Substitutions in a minibinder against a Streptomyces protein

The target is a 4'-phosphopantetheinyl transferase domain-containing protein from Streptomyces griseochromogenes.

Target sequence: MGIDIEQTDVERDFEGVAAGFFSPAEYEQWSTADTADRTALWYRIWTRREAYVKATGHGLRDIGDDHPGRGSAWIDIALEPAPGHVGCVVLLNHP

Starting binder sequence: SIKITMNYPGEEEPMEMSRREFRRYVREGIRFAESGGDEDVMPAKLARPLRRMARENPALAVEALRAQLEAVEIAEELAAQ

Predicted complex (target, then binder):
């Protein structure tokens, strides 16, 4: 399994990371979201991708689109484990 | 007090609880998973995906609950810095 936890009250290059690492579908979802929701959505996408990489040892770019194990192959749990922190836990439901 | 929020796949409503409630949630969930989903030890609050997983793949359910606890512990350590 993989875990990623990020502080949300720090300065970040949201656009640079999204352009470099998000899938086309994730980038569209993030870039078209209302301003009030964009930061939270950025962290949701990023922590999920990081947790997945830690669970598999693979970069999400290596597996193509942004649907790593959606539905059956893996489970992701989004967390707000403390104020000013967000995270994701990814588990692979694969033999 | 500090609230912990968890969003599970397939659930529309997030689960929210205090840190004390969260530790109880994890402990009771692991007991249920280790029993193979025995209704006699069903906790009052356990997310539906974890209840199903406890019956179908108990080891994965225990791993999921321990991973959530670890995530909270990491965040506590970061916040203490």
């Amino acid at each position: 399994m993989g875990i990623d936890i990020e502080q949300t009250d720090v300065e970040r290059d949201f656009e640079g990371v999204a352009a470099g690492f998000f899938s086309p579908a994730e980038y569209e979802q993030w870039s078209t979201a209302d301003t009030a929701d964009r930061t939270a959505l950025w962290y949701r996408i990023w922590t999920r991708r990081e947790a997945y990489v830690k669970a598999t040892g693979h970069g999400l770019r290596d597996i193509g689109d942004d649907h790593p194990g959606r539905g059956s192959a893996w489970i992701d749990i989004a967390l707000e484990p403390a104020p000013g922190h967000v995270g994701c836990v990814v588990l692979l439901n694969h033999p | 007090s500090i609230k912990i929020t968890m969003n599970y796949p397939g659930e529309e409503e997030p689960m929210e609880m205090s840190r004390r409630e969260f530790r109880r949630y994890v402990r009771e969930g692991i007991r249920f998973a280790e029993s193979g989903g025995d209704e006699d030890v069903m906790p009052a609050k356990l997310a539906r995906p974890l209840r199903r997983m406890a019956r179908e793949n108990p080891a994965l359910a225990v791993e999921a609950l321990r991973a959530q606890l670890e995530a909270v512990e990491i965040a506590e350590e970061l916040a203490a810095q």

Nothing here is measured; every structure and every effect on binding is a prediction.

What happens when the binder's loop residue N57 becomes aspartate? With N57D, predicted affinity decreases. Either side chain only grazes target N93, but the variant also loses the packing of binder L60 against that residue. The added negative charge may disturb this edge of the interface. The starting sequence remains the working design.

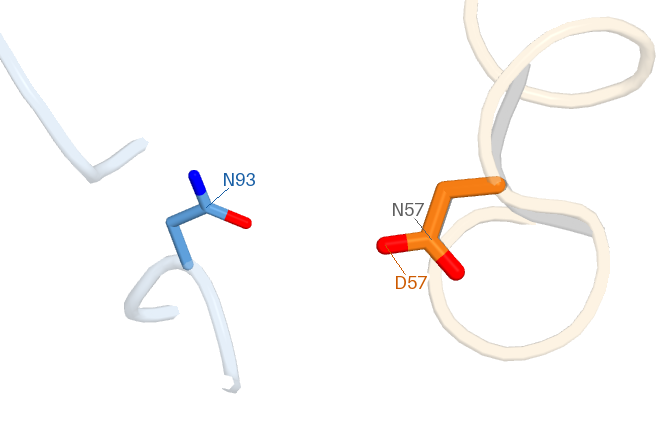
N57D beside target N93, with the old side chain gray, the new one orange and the target blue. Only one of the repeated predictions is pictured each time, with dashes for its possible hydrogen bonds; a bond that most other predictions lack is treated as absent in the text.

How do E63F, L78N and A79N fare together in the binder's third helix? They are predicted to impair binding severely. Originally, E63 rests on target M1 and L91, L78 on target I5 and H85, and A79 just reaches target H85. The variant cannot be placed reliably. Losing leucine's hydrophobic contact is a plausible cause, though any of the substitutions could be responsible.

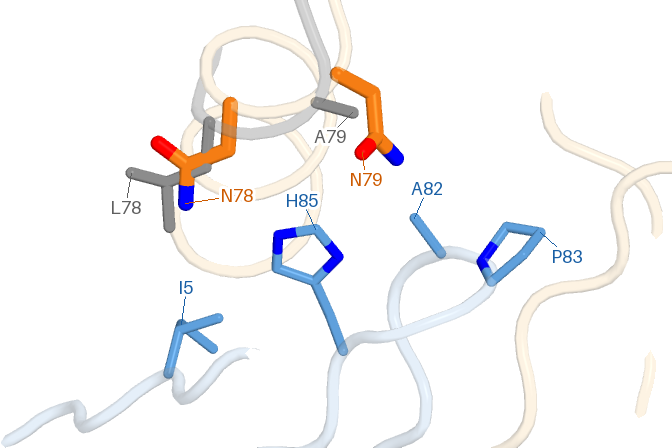
L78N and A79N with target I5, A82, P83 and H85.

What does A75N do in the same helix? Predicted affinity decreases sharply. The alanine sits against target P81 and H85, whereas asparagine yields no dependable complex. A larger, polar side chain probably lacks room between those rings.

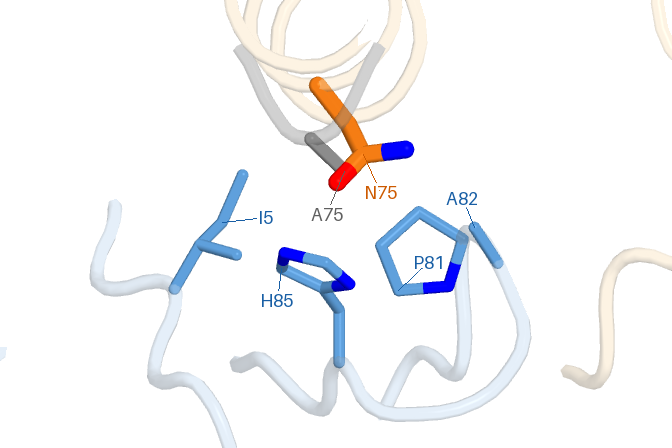
A75N with target I5, P81, A82 and H85.

What is the effect of Q68W, also in the third helix? This variant is far inferior by the score. Glutamine lies against target I77, and with tryptophan the binding arrangement becomes uncertain. The rigid indole may be too bulky to fit between the helix and the target's strands.

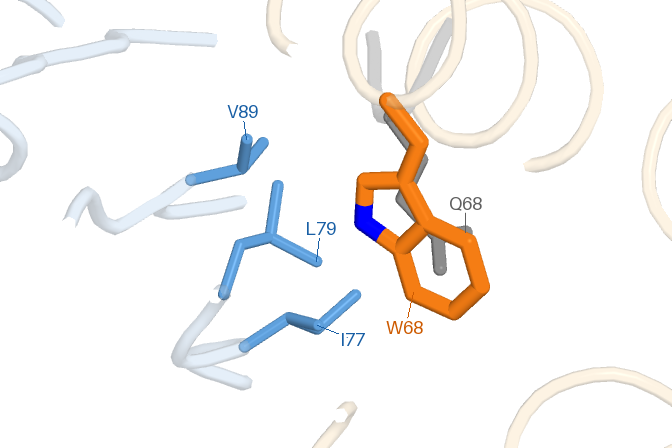
Q68W with target I77, L79 and V89.

How does the binder respond to L60I? The substitution is predicted to impair binding greatly. Leucine, early in the third helix, contacts target L91 and N93; its isomer gives no trustworthy placement. Shape seems to matter as well as hydrophobicity, since isoleucine branches closer to the backbone and suits a helix less well.

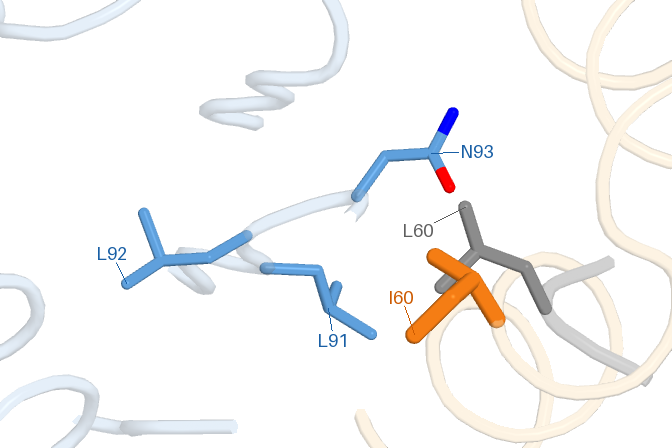
L60I with target L91, L92 and N93.

What comes of combining P9G, Q68T and E70K? Predicted affinity increases greatly, and this variant becomes the working design. In the loop after the binder's first strand, P9 only skims target I75 and D76, whereas G9 forms a backbone hydrogen bond with target G71. On the third helix, T68 trades glutamine's packing on target I77 for light contact with target I77, L79 and V89. K70 rests on target I3, as the glutamate did.

The binder also shifts, and its strand pairing slides by two residues. Binder K3 replaces T5 as the backbone partner of target E80, with which it also forms a salt bridge, and binder N7 now pairs with target D76 instead of A78. Glycine is flexible and has the backbone NH that proline lacks, which may permit this arrangement, but no substitution here is tested alone.

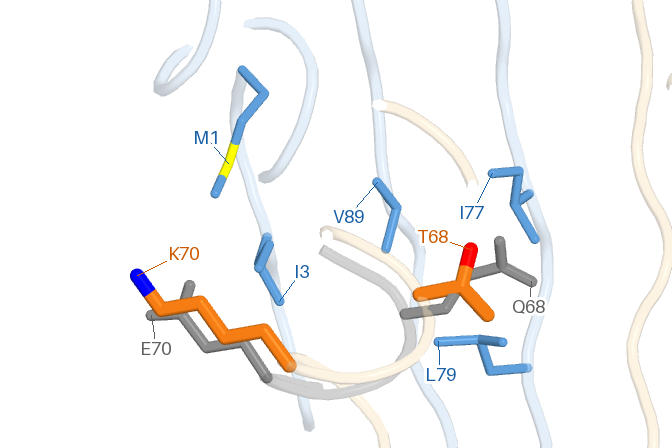
Q68T and E70K with target M1, I3, I77, L79 and V89.

Where does A64V leave this working design? Far behind it in score, the variant is clearly inferior. The alanine, on the third helix, lightly touches target I77 and L91, and valine leaves the complex poorly defined. Even a modest branch may hold the helix away from the target.

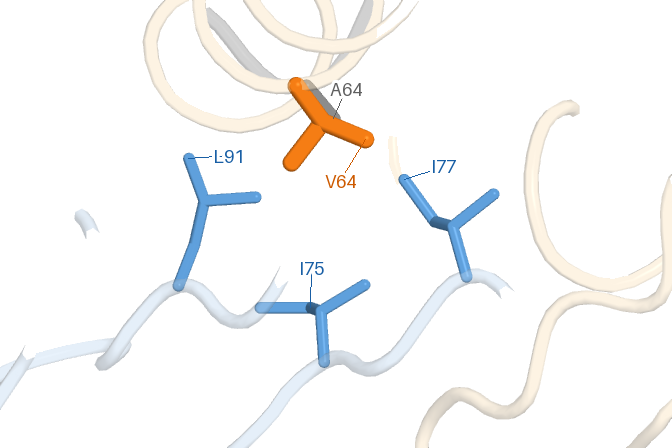
A64V, laid onto the earlier design's pose, with target I75, I77 and L91.

What follows from A71F, further along that helix? Predicted affinity decreases steeply. Alanine contacts target I3, while phenylalanine reaches target I3, I5, L79, P81, G87 and V89. Binder T68 gains packing on target L79, but binder K70 loses target I3. The wider contact does not explain the result, although the ring may crowd a space suited to a small residue.

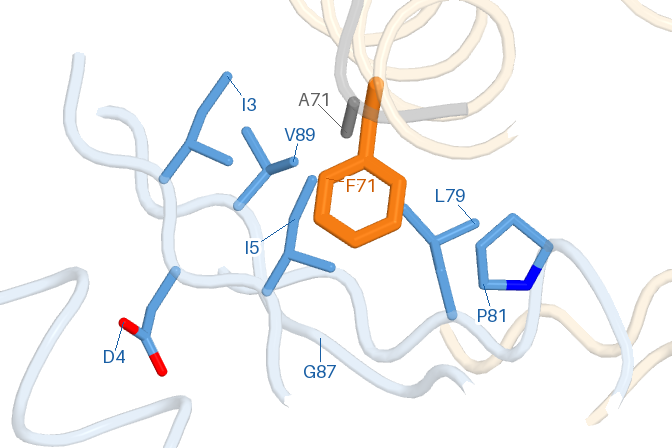
A71F with target I3, D4, I5, L79, P81, G87 and V89.

How does the set N7K, L60A and A79G perform? It is predicted to impair binding substantially. In the working design, N7 pairs through its backbone with target D76, L60 covers target I75, L91 and N93, and A79 brushes target A82 and H85. No convincing complex emerges for the variant. Shortening L60 removes hydrophobic surface and glycine can loosen a helix, but their effects cannot be separated from that of N7K.

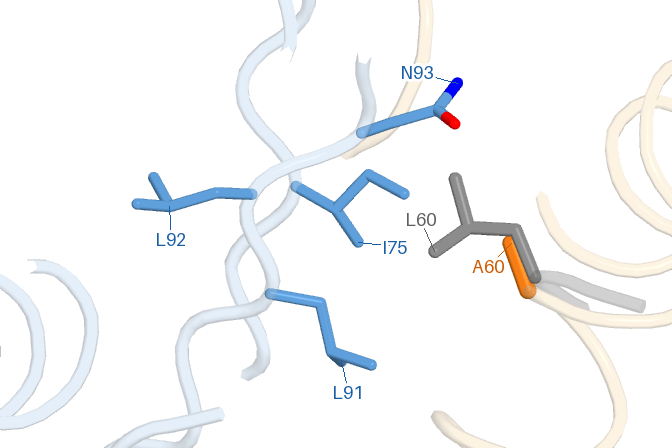
L60A with target I75, L91, L92 and N93.

What about A67F, K70Y and A71E, clustered on the third helix? By the score, the combination is much inferior. A67 lies lightly against target M1, I3 and V89, and K70 and A71 both contact target I3. The variant has no reliable position on the target. Added bulk and a carboxylate facing hydrophobic residues are both possible causes.

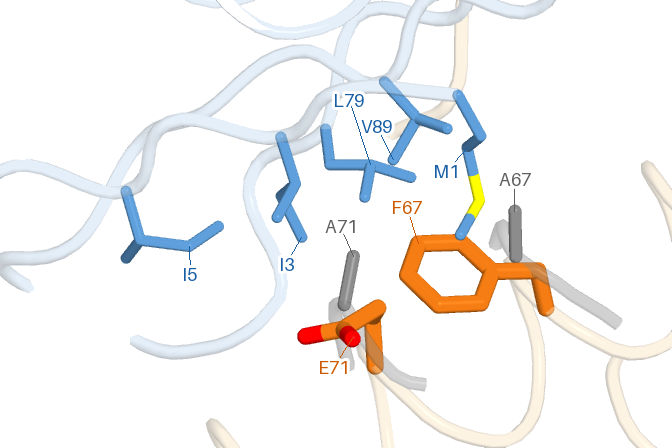
A67F and A71E with target M1, I3, I5, L79 and V89.

What does methionine do at binder position 75? A75M brings a large decrease in predicted affinity. Alanine now packs against target P81, and methionine leaves the docking uncertain. Since polar asparagine and hydrophobic methionine both fare badly, size is the likelier problem.

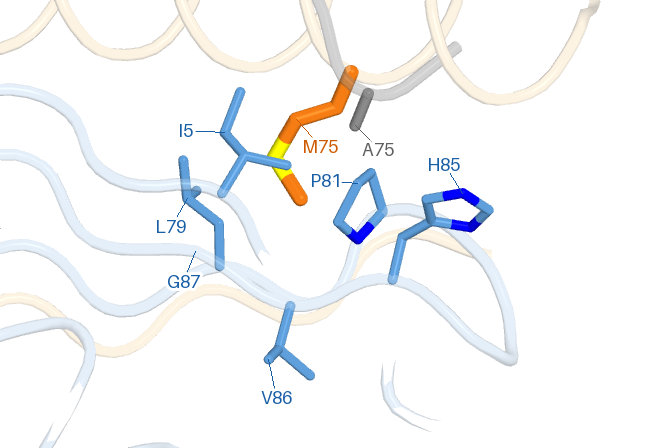
A75M with target I5, L79, P81, H85, V86 and G87.

What results from I4T, G9K and A67E? Together they are predicted to impair binding markedly. On the binder's strand, T4 keeps isoleucine's contact with target L79 but offers less hydrophobic surface. K9 rests on target A73 in place of glycine's hydrogen bond to target G71, and E67 packs on target M1, which alanine only grazed. Binder L78 gains target H85 while binder K70 loses target I3. The lost hydrogen bond and added polarity could both contribute.

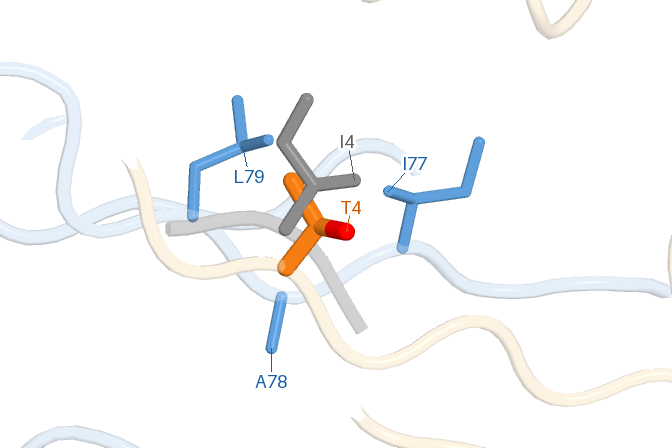
I4T with target I77, A78 and L79.

How do K3Y, N7S and A79L compare with the working design? The variant scores as far inferior. Y3 and S7 keep the backbone bonds to target E80 and D76, and Y3 still packs on target E80, but the salt bridge is gone. L79 on the binder's helix contacts target A82 and H85 more fully than alanine, while binder I4 loses target L79. Backbone pairing alone seems insufficient, though the salt bridge's own contribution is not isolated.

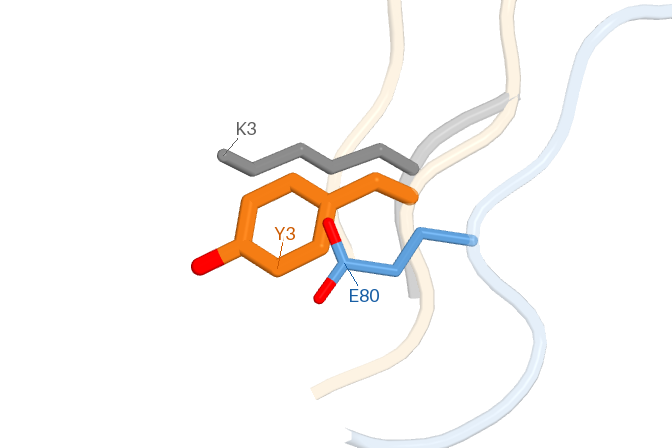
K3Y with target E80.

What happens with N7G, A67V and A79S? Predicted affinity decreases drastically. The original residues provide a backbone bond to target D76 and light helix contacts near target V89 and H85, respectively, and the variant cannot be docked with confidence. Glycine may slacken the strand, and valine and serine favor helices less than alanine does, so the cause remains open.

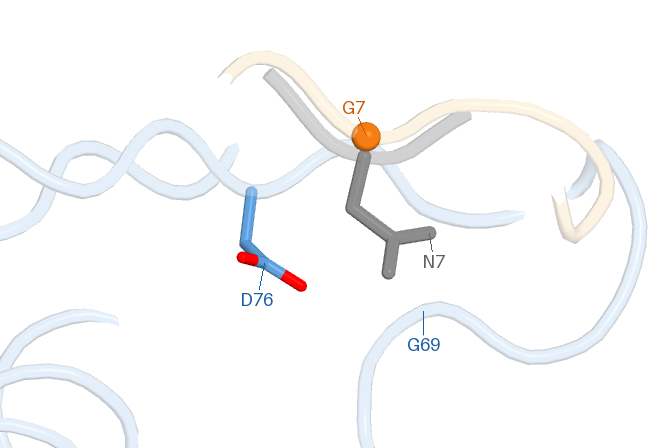
N7G, laid onto the earlier design's pose, with target G69 and D76.

What do A67E, V72A and A79E do to the third helix's interface? They are predicted to impair binding heavily, and no clear binding mode remains. Glutamates replace alanines lying near target M1, I3 and V89 and near target A82 and H85, while V72A trims a side chain resting on target P81. Negative charge may be unwelcome against this largely hydrophobic surface, but the lost packing could also matter.

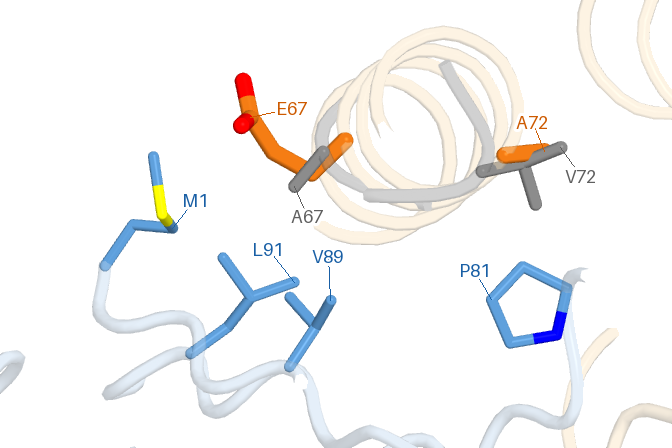
A67E and V72A with target M1, P81, V89 and L91.

How does tryptophan fare at binder position 64? A64W is greatly inferior by the score. Alanine's slight contact with target I77 and L91 gives way to an uncertain complex. Together with A64V, this suggests that a lightly contacting residue need not have spare room around it.

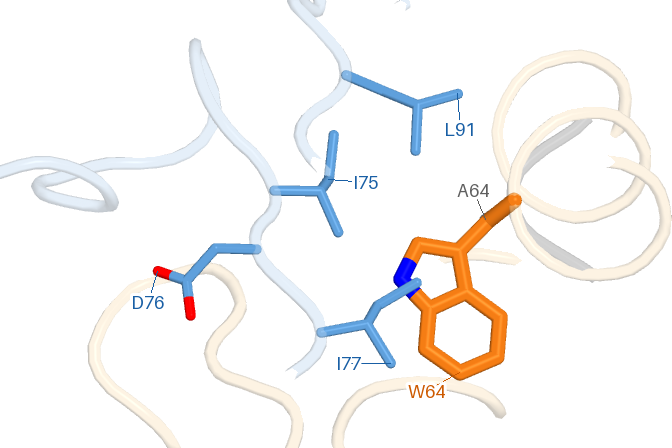
A64W, laid onto the earlier design's pose, with target I75, D76, I77 and L91.

What is the effect of I4R on the binder's strand? There is a large decrease in predicted affinity. Isoleucine packs against target L79, and arginine gives no credible placement. A long, charged side chain is probably a poor partner for that leucine, a reading consistent with the variant containing polar I4T.

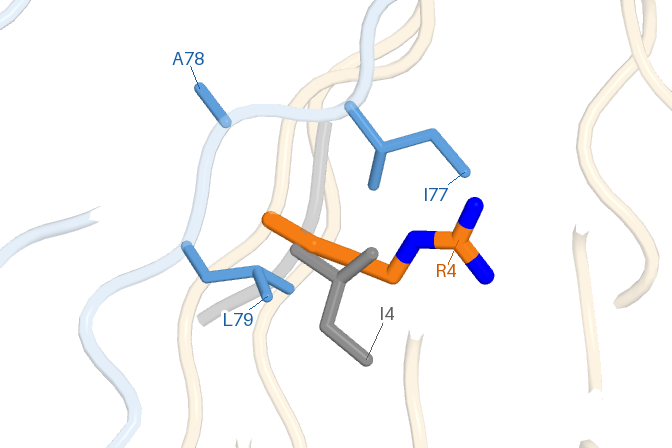
I4R with target I77, A78 and L79.

What does L78M do near the end of the third helix? It is predicted to improve binding and is carried into the working design. Leucine packs on target I5; methionine keeps that contact and adds target H85. Its longer, flexible side chain probably bridges the two while staying hydrophobic.

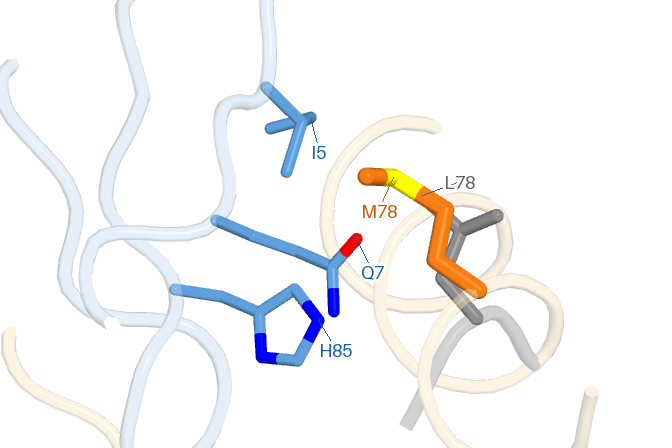
L78M with target I5, Q7 and H85.

How does V72I fare in the same helix? Predicted affinity decreases considerably, so valine stays. Both side chains pack on target P81, and the contacts offer no explanation for the difference.

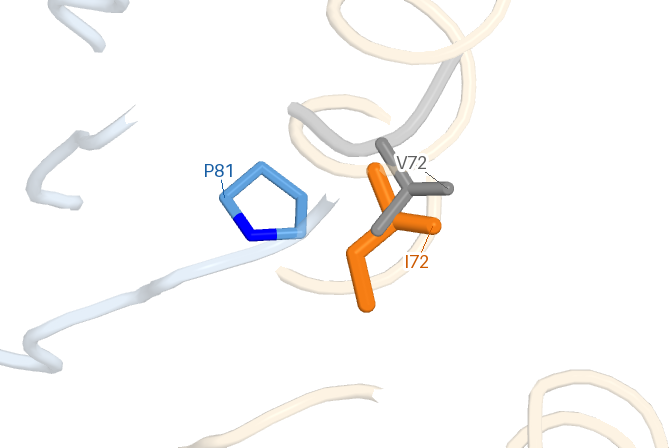
V72I with target P81.

Which design is best overall? It is the one carrying P9G, Q68T, E70K and L78M, which is far superior to the start by the score and has a confidently predicted interface.

Final binder sequence: SIKITMNYGGEEEPMEMSRREFRRYVREGIRFAESGGDEDVMPAKLARPLRRMARENPALAVEALRATLKAVEIAEEMAAQ

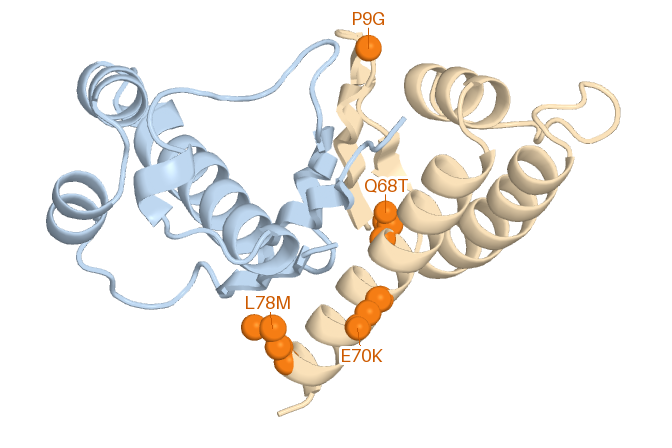
The final complex, with the target pale blue, the binder pale orange and side chains that differ from the start as orange spheres.

What does this target want from a binder? The predictions favor a strand that pairs with the target's own, with binder K3, T5 and N7 bonding through their backbones to target E80, A78 and D76. Lysine at position 3 adds a salt bridge, and binder I2, I4, M6 and Y8 cover target P81, L79, I77 and I75, respectively. Position 4 appears to need a hydrophobic side chain. G9, T68 and K70 are favored as a group.

On the third helix, the predictions favor leucine at 60 against target I75, L91 and N93, valine at 72 against target P81, and methionine at 78 against target I5 and H85, with binder I74 covering target I3 and I5. Alanine is preferred at 64, 71 and 75, and probably at 67 and 79, which change only in combinations. The models argue against enlarging these small residues, placing new acidic groups against the hydrophobic face, or assuming that similar side chains are interchangeable at 60 and 72.